# Editing a minibinder against an LpdD-like chaperone-like domain-containing protein

An arginine on one of the target's helices stood out at this site, surrounded by acidic side chains from the binder. The target was an LpdD-like chaperone-like domain-containing protein from Candidatus Scatomorpha, possibly a single domain of it, and the binder was a helical miniprotein of 88 residues. All structures and binding outcomes here were predicted by computer, not measured.

Target sequence: MARVTLFRREVLGFPITAAVTRAGDDLLVQVAGGCREHIGSVSTARFENGELKIDSLLLPHHRDDVVGDKFAKALAERSRATVTVVCGIHFDSPGRDGIREIVECTDSLLEDILSSDVISDK

Starting binder: NLSPAEQEFVDVQIYIIENEAQDIEAKDKSKKAKALAEVYRKIMDNDVEEMAKVFREEGGDKDAAHKKYDKVFDEKAAKLYEEALKKL

Backbone model:
């Protein structure tokens, strides 16, 4: 069974977590959080002929790809491997300032992953 | 042709606007609330260059750009919403 490495931050009273699984040299990441679990997007990034390529699947009226694409790009760039991110973050009525806090929280979570042994111990 | 920093700012504004449109629809099922959510999405779909312009005008300062774009967005939304209400 593949090892899962968990990262966690809190924002607006709820956790946001990233679960990182290695698949050989590649990464599978689930970003989930807020007050309800769901899946809003799938983002995949990889190198083809030296160029970073991204593809995303987005459920209607979900913009979790804003977070998912950012994670996929950054992790693929650092690891030079294929990274697939499943993202589902939902907060009830967070307001504009709340959304900015959520995004800042996800940025911190991404930095936690980028600085961790899960990327370094490839 | 947006720089990576401009694109990131735009993506955050899109995330904010879509979330607010969803919140409007969740809290109120009236025709007026639906019209407001549609106005929000219309701006989201068509305002990418204005978002990027505001970011550049503020010298890449995210906090200043957020404050300035909030005002730009609110003014556009109010005007378009007023027009939309006349058609209900």
């Amino acid at each position: 069974m593949a090892r899962v490495t968990l990262f966690r931050r809190e924002v607006l009273g709820f956790p946001i977590t990233a679960a990182v699984t290695r698949a050989g040299d590649d990464l599978l990441v689930q970003v989930a959080g807020g007050c309800r679990e769901h899946i809003g997007s799938v983002s995949t990034a990889r190198f083809e002929n030296g160029e970073l390529k991204i593809d995303s699947l987005l459920l209607p009226h979900h913009r979790d790809d804003v977070v998912g694409d950012k994670f996929a790009k950054a992790l693929a760039e650092r690891s030079r491997a294929t990274v697939t991110v499943v993202c589902g973050i939902h907060f009830d009525s967070p307001g504009r300032d709340g959304i900015r806090e959520i995004v800042e929280c996800t940025d911190s979570l991404l930095e936690d992953i980028l600085s961790s042994d899960v990327i370094s111990d490839k | 042709n947006l720089s990576p920093a401009e694109q990131e700012f735009v993506d955050v504004q899109i995330y904010i606007i879509e979330n607010e449109a969803q919140d409007i629809e969740a809290k109120d099922k009236s025709k007026k609330a639906k019209a407001l959510a549609e106005v929000y999405r219309k701006i989201m779909d068509n305002d990418v260059e204005e978002m990027a312009k505001v970011f550049r005008e503020e010298g890449g300062d995210k906090d200043a750009a957020h404050k300035k774009y909030d005002k730009v967005f609110d003014e556009k939304a109010a005007k378009l919403y007023e027009e939309a209400l006349k058609k209900l």

That arginine, Arg96, shared its helix with Ile99, Arg100 and Val103. The binder's first helix ran across this patch, the target's Arg63 and Val66, and the loops bearing His61 and Ser93. Its third helix faced Arg96 and Arg100. Each candidate was made by editing the best design so far and was ranked against it.

1. Asn19Val ranked worse. In the first helix, valine kept asparagine's contact with target Ile99 and added Pro94, but binder Ile14 lost target Arg63, and binder Glu18 and Arg41 lost target His61. Those losses may have outweighed the added nonpolar contact.

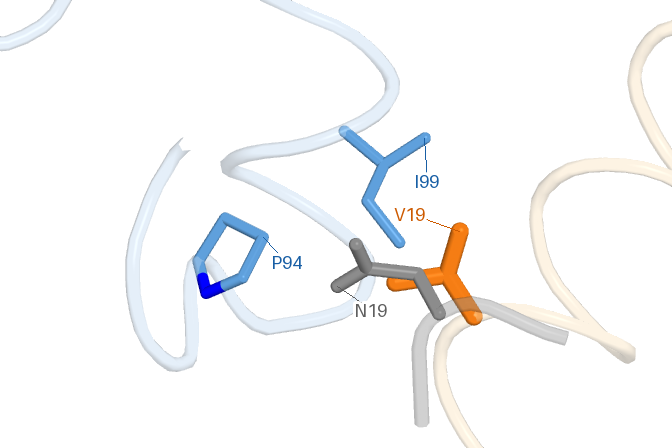
Asn19Val near target Pro94 and Ile99, with the old side chain gray, the new one orange and target residues blue. Dashes in these pictures mark polar contacts in a single prediction; the text counts only contacts that most of the models share.

2. Asp70Asn brought a large predicted loss. The third-helix aspartate had formed salt bridges with target Arg96 and Arg100, and with the neutral amide the binder could not be placed reliably. In this background, the charge apparently helped hold it.

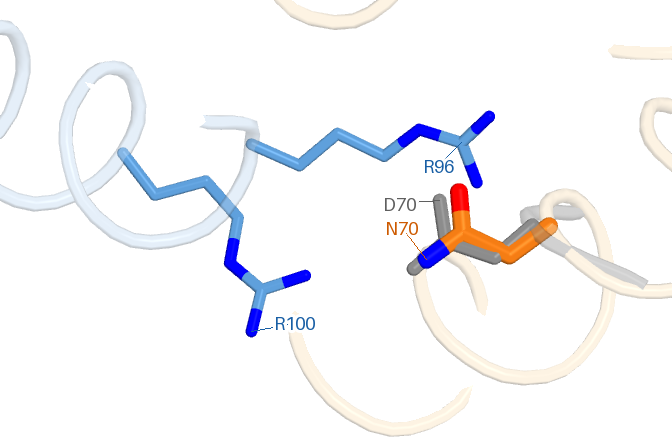
Asp70Asn laid onto the earlier pose, with target Arg96 and Arg100.

3. Ile16Leu/Glu18Lys ranked far worse. On the first helix, Ile16 had rested against target Arg96 and Ile99, and Glu18 against target His61 and Arg63. No dependable complex emerged. Lysine may have been repelled by Arg63, but the changed branching at position 16 could also have mattered.

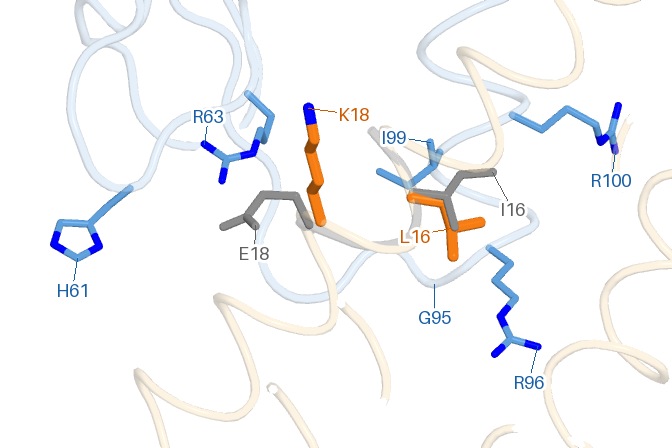
Ile16Leu/Glu18Lys with target His61, Arg63, Arg96 and Ile99.

4. Glu58Asn/Asp70Leu gave a predicted loss. Glu58, in the second helix, had no lasting target contact, whereas leucine could not replace Asp70's salt bridges to target Arg96 and Arg100. The binder's placement became uncertain, with position 70 the likelier cause.

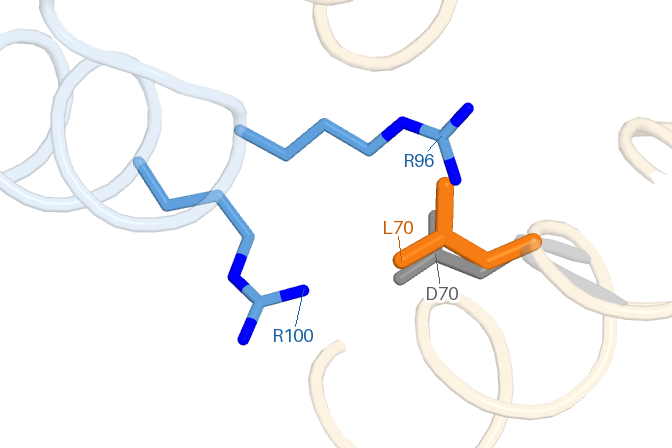
Asp70Leu laid onto the earlier pose, beside target Arg96 and Arg100.

5. With Glu20Asn/Asp23Glu, the candidate ranked far worse. Glu20 had formed a salt bridge with target Arg96, and Asp23 a hydrogen bond with target Ser93. One edit removed a charge from the first helix and the other lengthened a side chain; either could explain why no convincing arrangement remained.

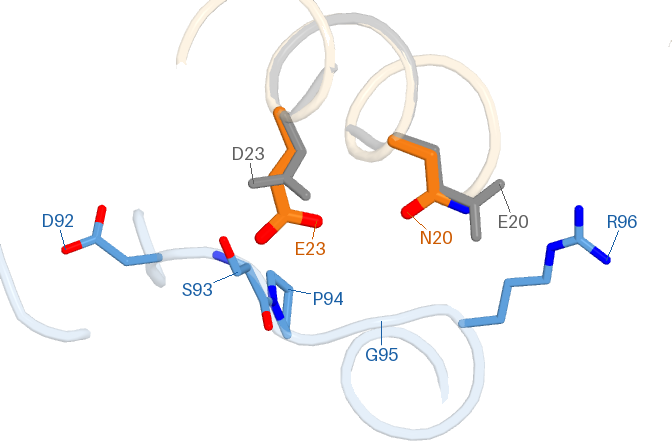
Glu20Asn/Asp23Glu laid onto the earlier pose, along target Asp92 to Arg96.

6. Tyr40Trp/Phe73Trp left the ranking about level. Both original rings had only grazed target Arg96. Trp73, in the third helix, now lay against it, while Trp40, in the second, made no stable contact. The extra bulk brought no net benefit, and the starting binder remained the best design so far.

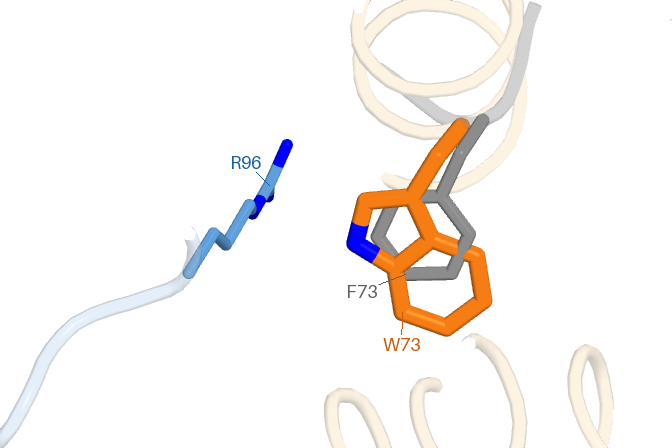
Phe73Trp beside target Arg96.

7. Glu20Trp ranked worse. Glutamate had lain along target Arg96 and paired with its charge. Tryptophan found no lasting partner and the binder sat differently, suggesting that the acid helped position the first helix.

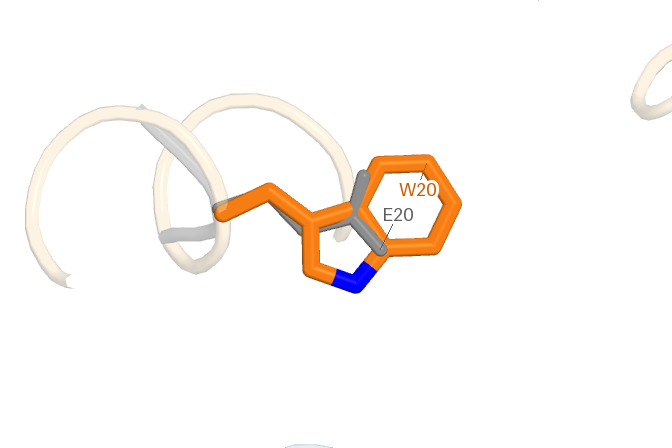
Glu20Trp, with the old binder laid onto the new pose and no target residue near enough to draw.

8. His66Tyr produced a predicted gain and was carried forward. Both rings lay against target Arg100 from the third helix, so the partner did not change. The larger tyrosine may have offered a better surface for arginine's flat, positively charged end.

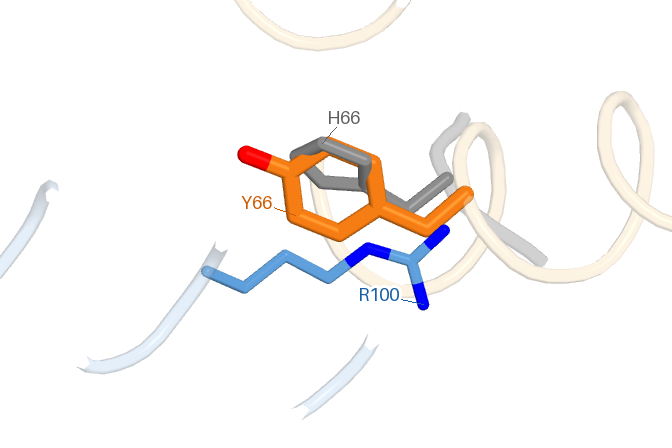
His66Tyr beside target Arg100.

9. Ala26Arg/Asp70Asn ranked better, and both edits were kept. Where alanine had made no steady contact, Arg26 reached from the first helix to form a salt bridge with target Asp92 and a hydrogen bond with Ser93. Asn70 gave up aspartate's salt bridges but hydrogen-bonded to target Arg96. Meanwhile, binder Asp63 paired with target Arg100, binder Tyr66 reached Arg96, and binder Asp23 moved its hydrogen bond to Ser93's backbone. Since Asp70Asn alone had ranked far worse, Arg26, Tyr66 or both probably made it tolerable.

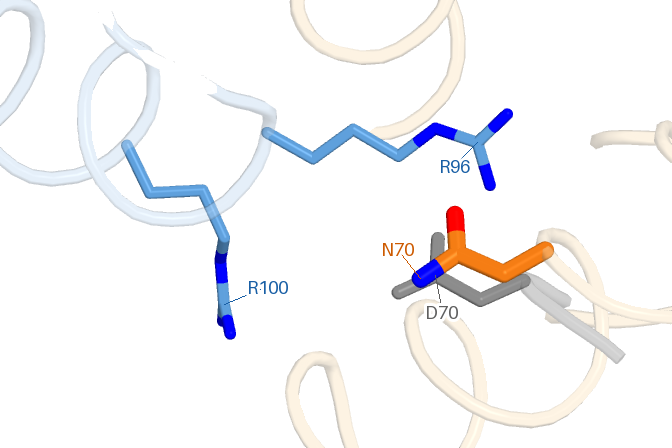
Asp70Asn with target Arg96 and Arg100.

10. Lys27Leu caused a large predicted loss. Lysine had hydrogen-bonded to target Ser93, which the nonpolar leucine merely brushed. Binder Asp23 and Arg26 also lost their close fit against Ser93 and Asp92, so the lysine may have steadied this part of the first helix on the loop.

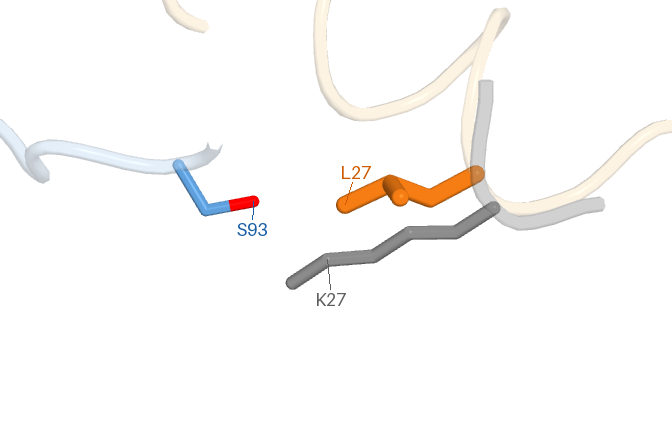
Lys27Leu beside target Ser93.

11. The Gln22Leu candidate ranked worse. A hydrogen bond to the backbone of target His61 gave way to packing against His61 and His62. Some contacts appeared elsewhere, but binder Asp11, Ile14 and Glu18 lost target Val66, Arg63 and His61, respectively. The directional bond may have kept the first helix aligned.

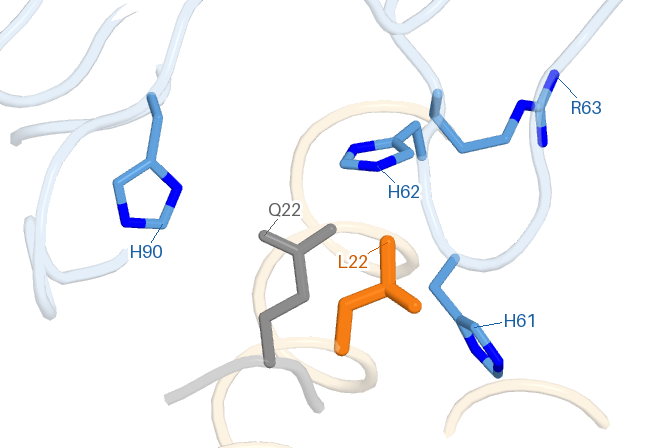
Gln22Leu among target His61, His62, Arg63 and His90.

12. For Asp11Arg/Ile14Lys, the result was a predicted loss. Both first-helix positions kept their target partners, Val66 and Arg63, and Arg11 added salt bridges to target Asp65 and Asp69. The contacts did not explain the result, although lysine beside Arg63 could have been unfavorable.

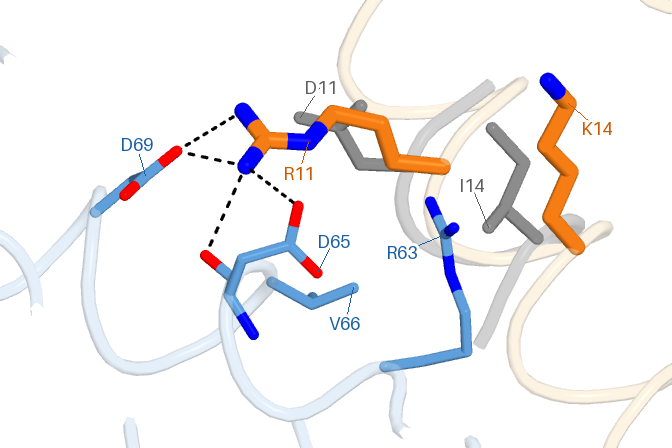
Asp11Arg/Ile14Lys with target Arg63, Asp65, Val66 and Asp69.

13. Asp11Glu/Glu20Asn ranked far worse. Asp11 had touched target Val66 and Glu20 had paired with target Arg96, and afterward the binder had no reliable placement. Every candidate lacking Glu20 had ranked lower, which pointed to the missing acid without clearing Asp11Glu.

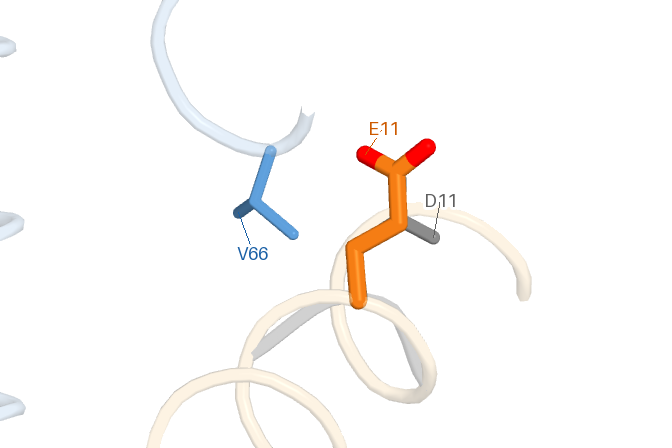
Asp11Glu laid onto the earlier pose, beside target Val66.

14. Glu25Asp/Ala78Lys yielded a predicted gain and became the best design so far. Neither original residue had steadily touched the target. Asp25, in the first helix, only skimmed target His61, and Lys78, in the third, still had no partner. The contacts left the gain unexplained, and neither edit could be credited alone.

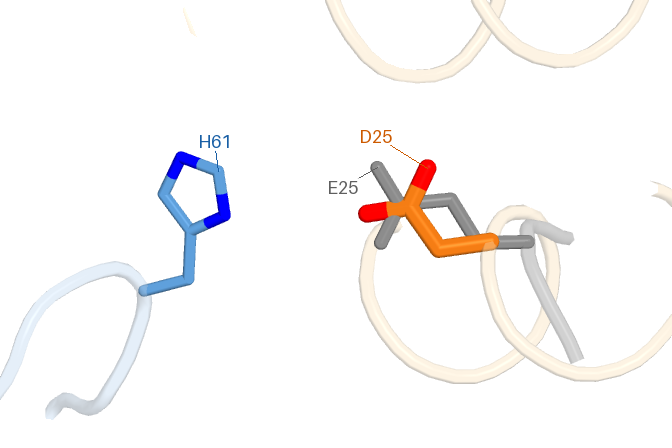
Glu25Asp near target His61.

15. Asp74Trp ranked far worse. The third helix lost a salt bridge to target Arg96, tryptophan made no lasting contact, and the binder shifted. As at position 20, a large ring seemed a poor substitute for an acid facing this arginine.

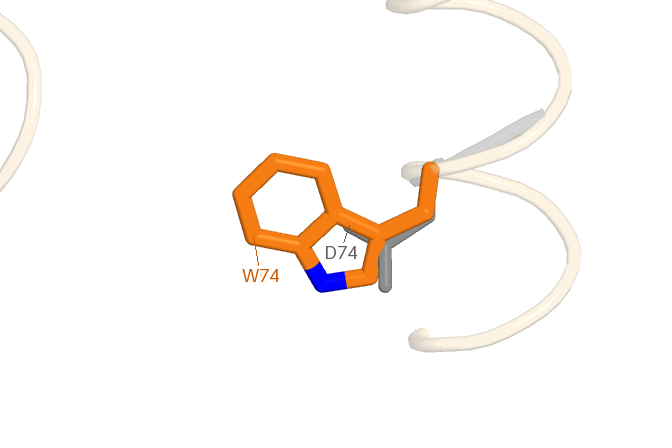
Asp74Trp, with the old binder laid onto the new pose and no target residue within drawing range.

16. Tyr66Pro/Asn70Gly led to a large predicted loss. Tyr66 had lain against target Arg96 and Arg100 and by now also hydrogen-bonded to Asp97. Proline kept none of this, and glycine scarcely reached Arg96, where Asn70 had rested. Both replacements also tend to destabilize helices, which may have added to the cost.

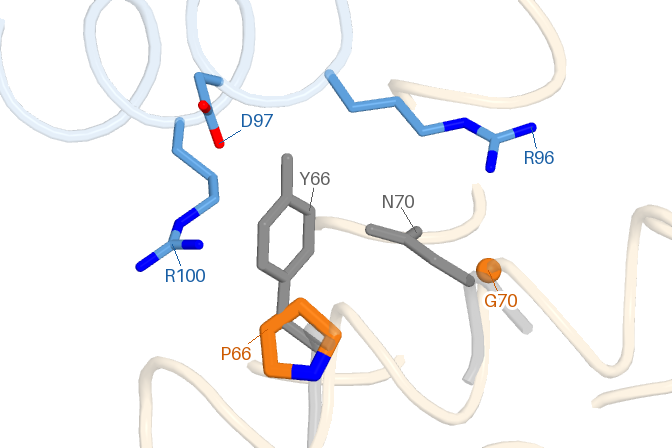
Tyr66Pro/Asn70Gly with target Arg96, Asp97 and Arg100.

17. Arg26Gln/Asn70Glu ranked far worse. Glutamine lost arginine's bonds to target Asp92 and Ser93, and binder Asp23 lost its bond to Ser93's backbone. Glu70 gained a salt bridge to target Arg96, but binder Tyr66 lost contact with that arginine. A looser hold on the loop was a plausible cause, though the edits were not tested separately.

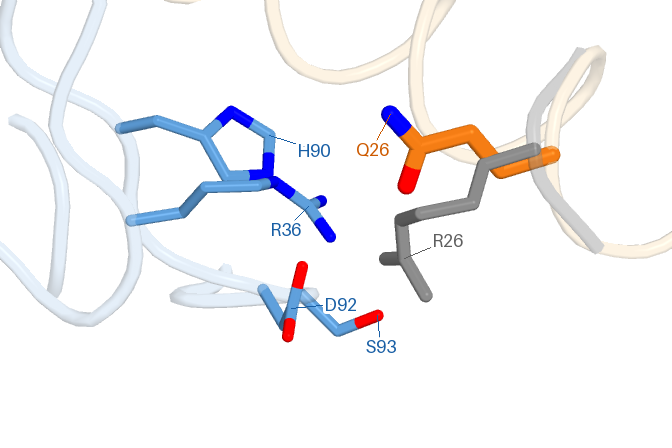
Arg26Gln with target Arg36, His90, Asp92 and Ser93.

18. Glu8Asp/Asp63Asn came out as a predicted loss. In the first helix, Glu8 had sat near the like-charged target Asp107, whereas Asp8 paired with target Lys70. In the third, Asn63 reduced a salt bridge with target Arg100 to a hydrogen bond, which may have cost more than the new pairing returned.

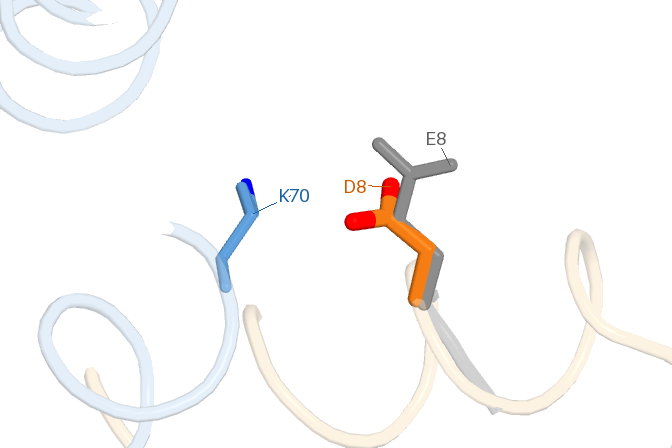
Glu8Asp beside target Lys70.

The best design overall was candidate 14, which carried Glu25Asp/Ala26Arg/His66Tyr/Asp70Asn/Ala78Lys. It ranked far better than the start, and its interface was predicted with confidence.

Final binder: NLSPAEQEFVDVQIYIIENEAQDIDRKDKSKKAKALAEVYRKIMDNDVEEMAKVFREEGGDKDAAYKKYNKVFDEKAKKLYEEALKKL

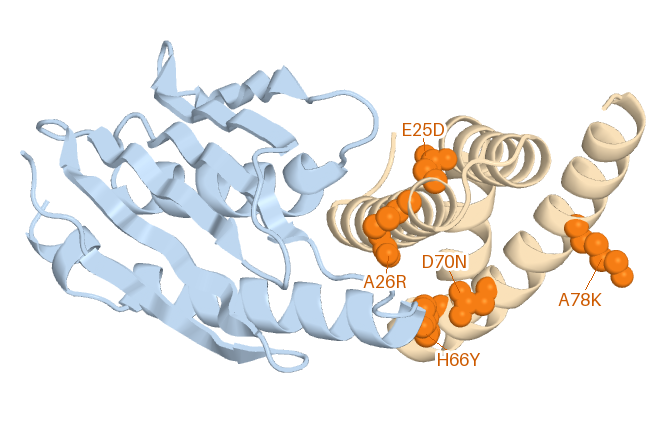
The final complex, with the target pale blue, the binder pale orange and side chains that differ from the start as orange spheres.

The predictions favored a binder that surrounded target Arg96 and Arg100 with acids at positions 20, 63 and 74 and a tyrosine at 66. Asparagine at 70 was favored only alongside Tyr66 and Arg26. The target's loops were best met by polar binder residues: Gln22 for the backbone of His61, and Asp23, Arg26 and Lys27 for the Asp92 and Ser93 loop. Binder Tyr15, never edited, covered the target's nonpolar Val66, Val67, Ile99 and Val103, with binder Ile16 beside it.

The predictions disfavored replacing the acids at 20 or 74 with tryptophan, or the polar side chains at 19, 22 or 27 with nonpolar ones. Less certainly, because the edits came in pairs, they also disfavored lysines next to target Arg63 and helix-breaking residues in the binder's third helix.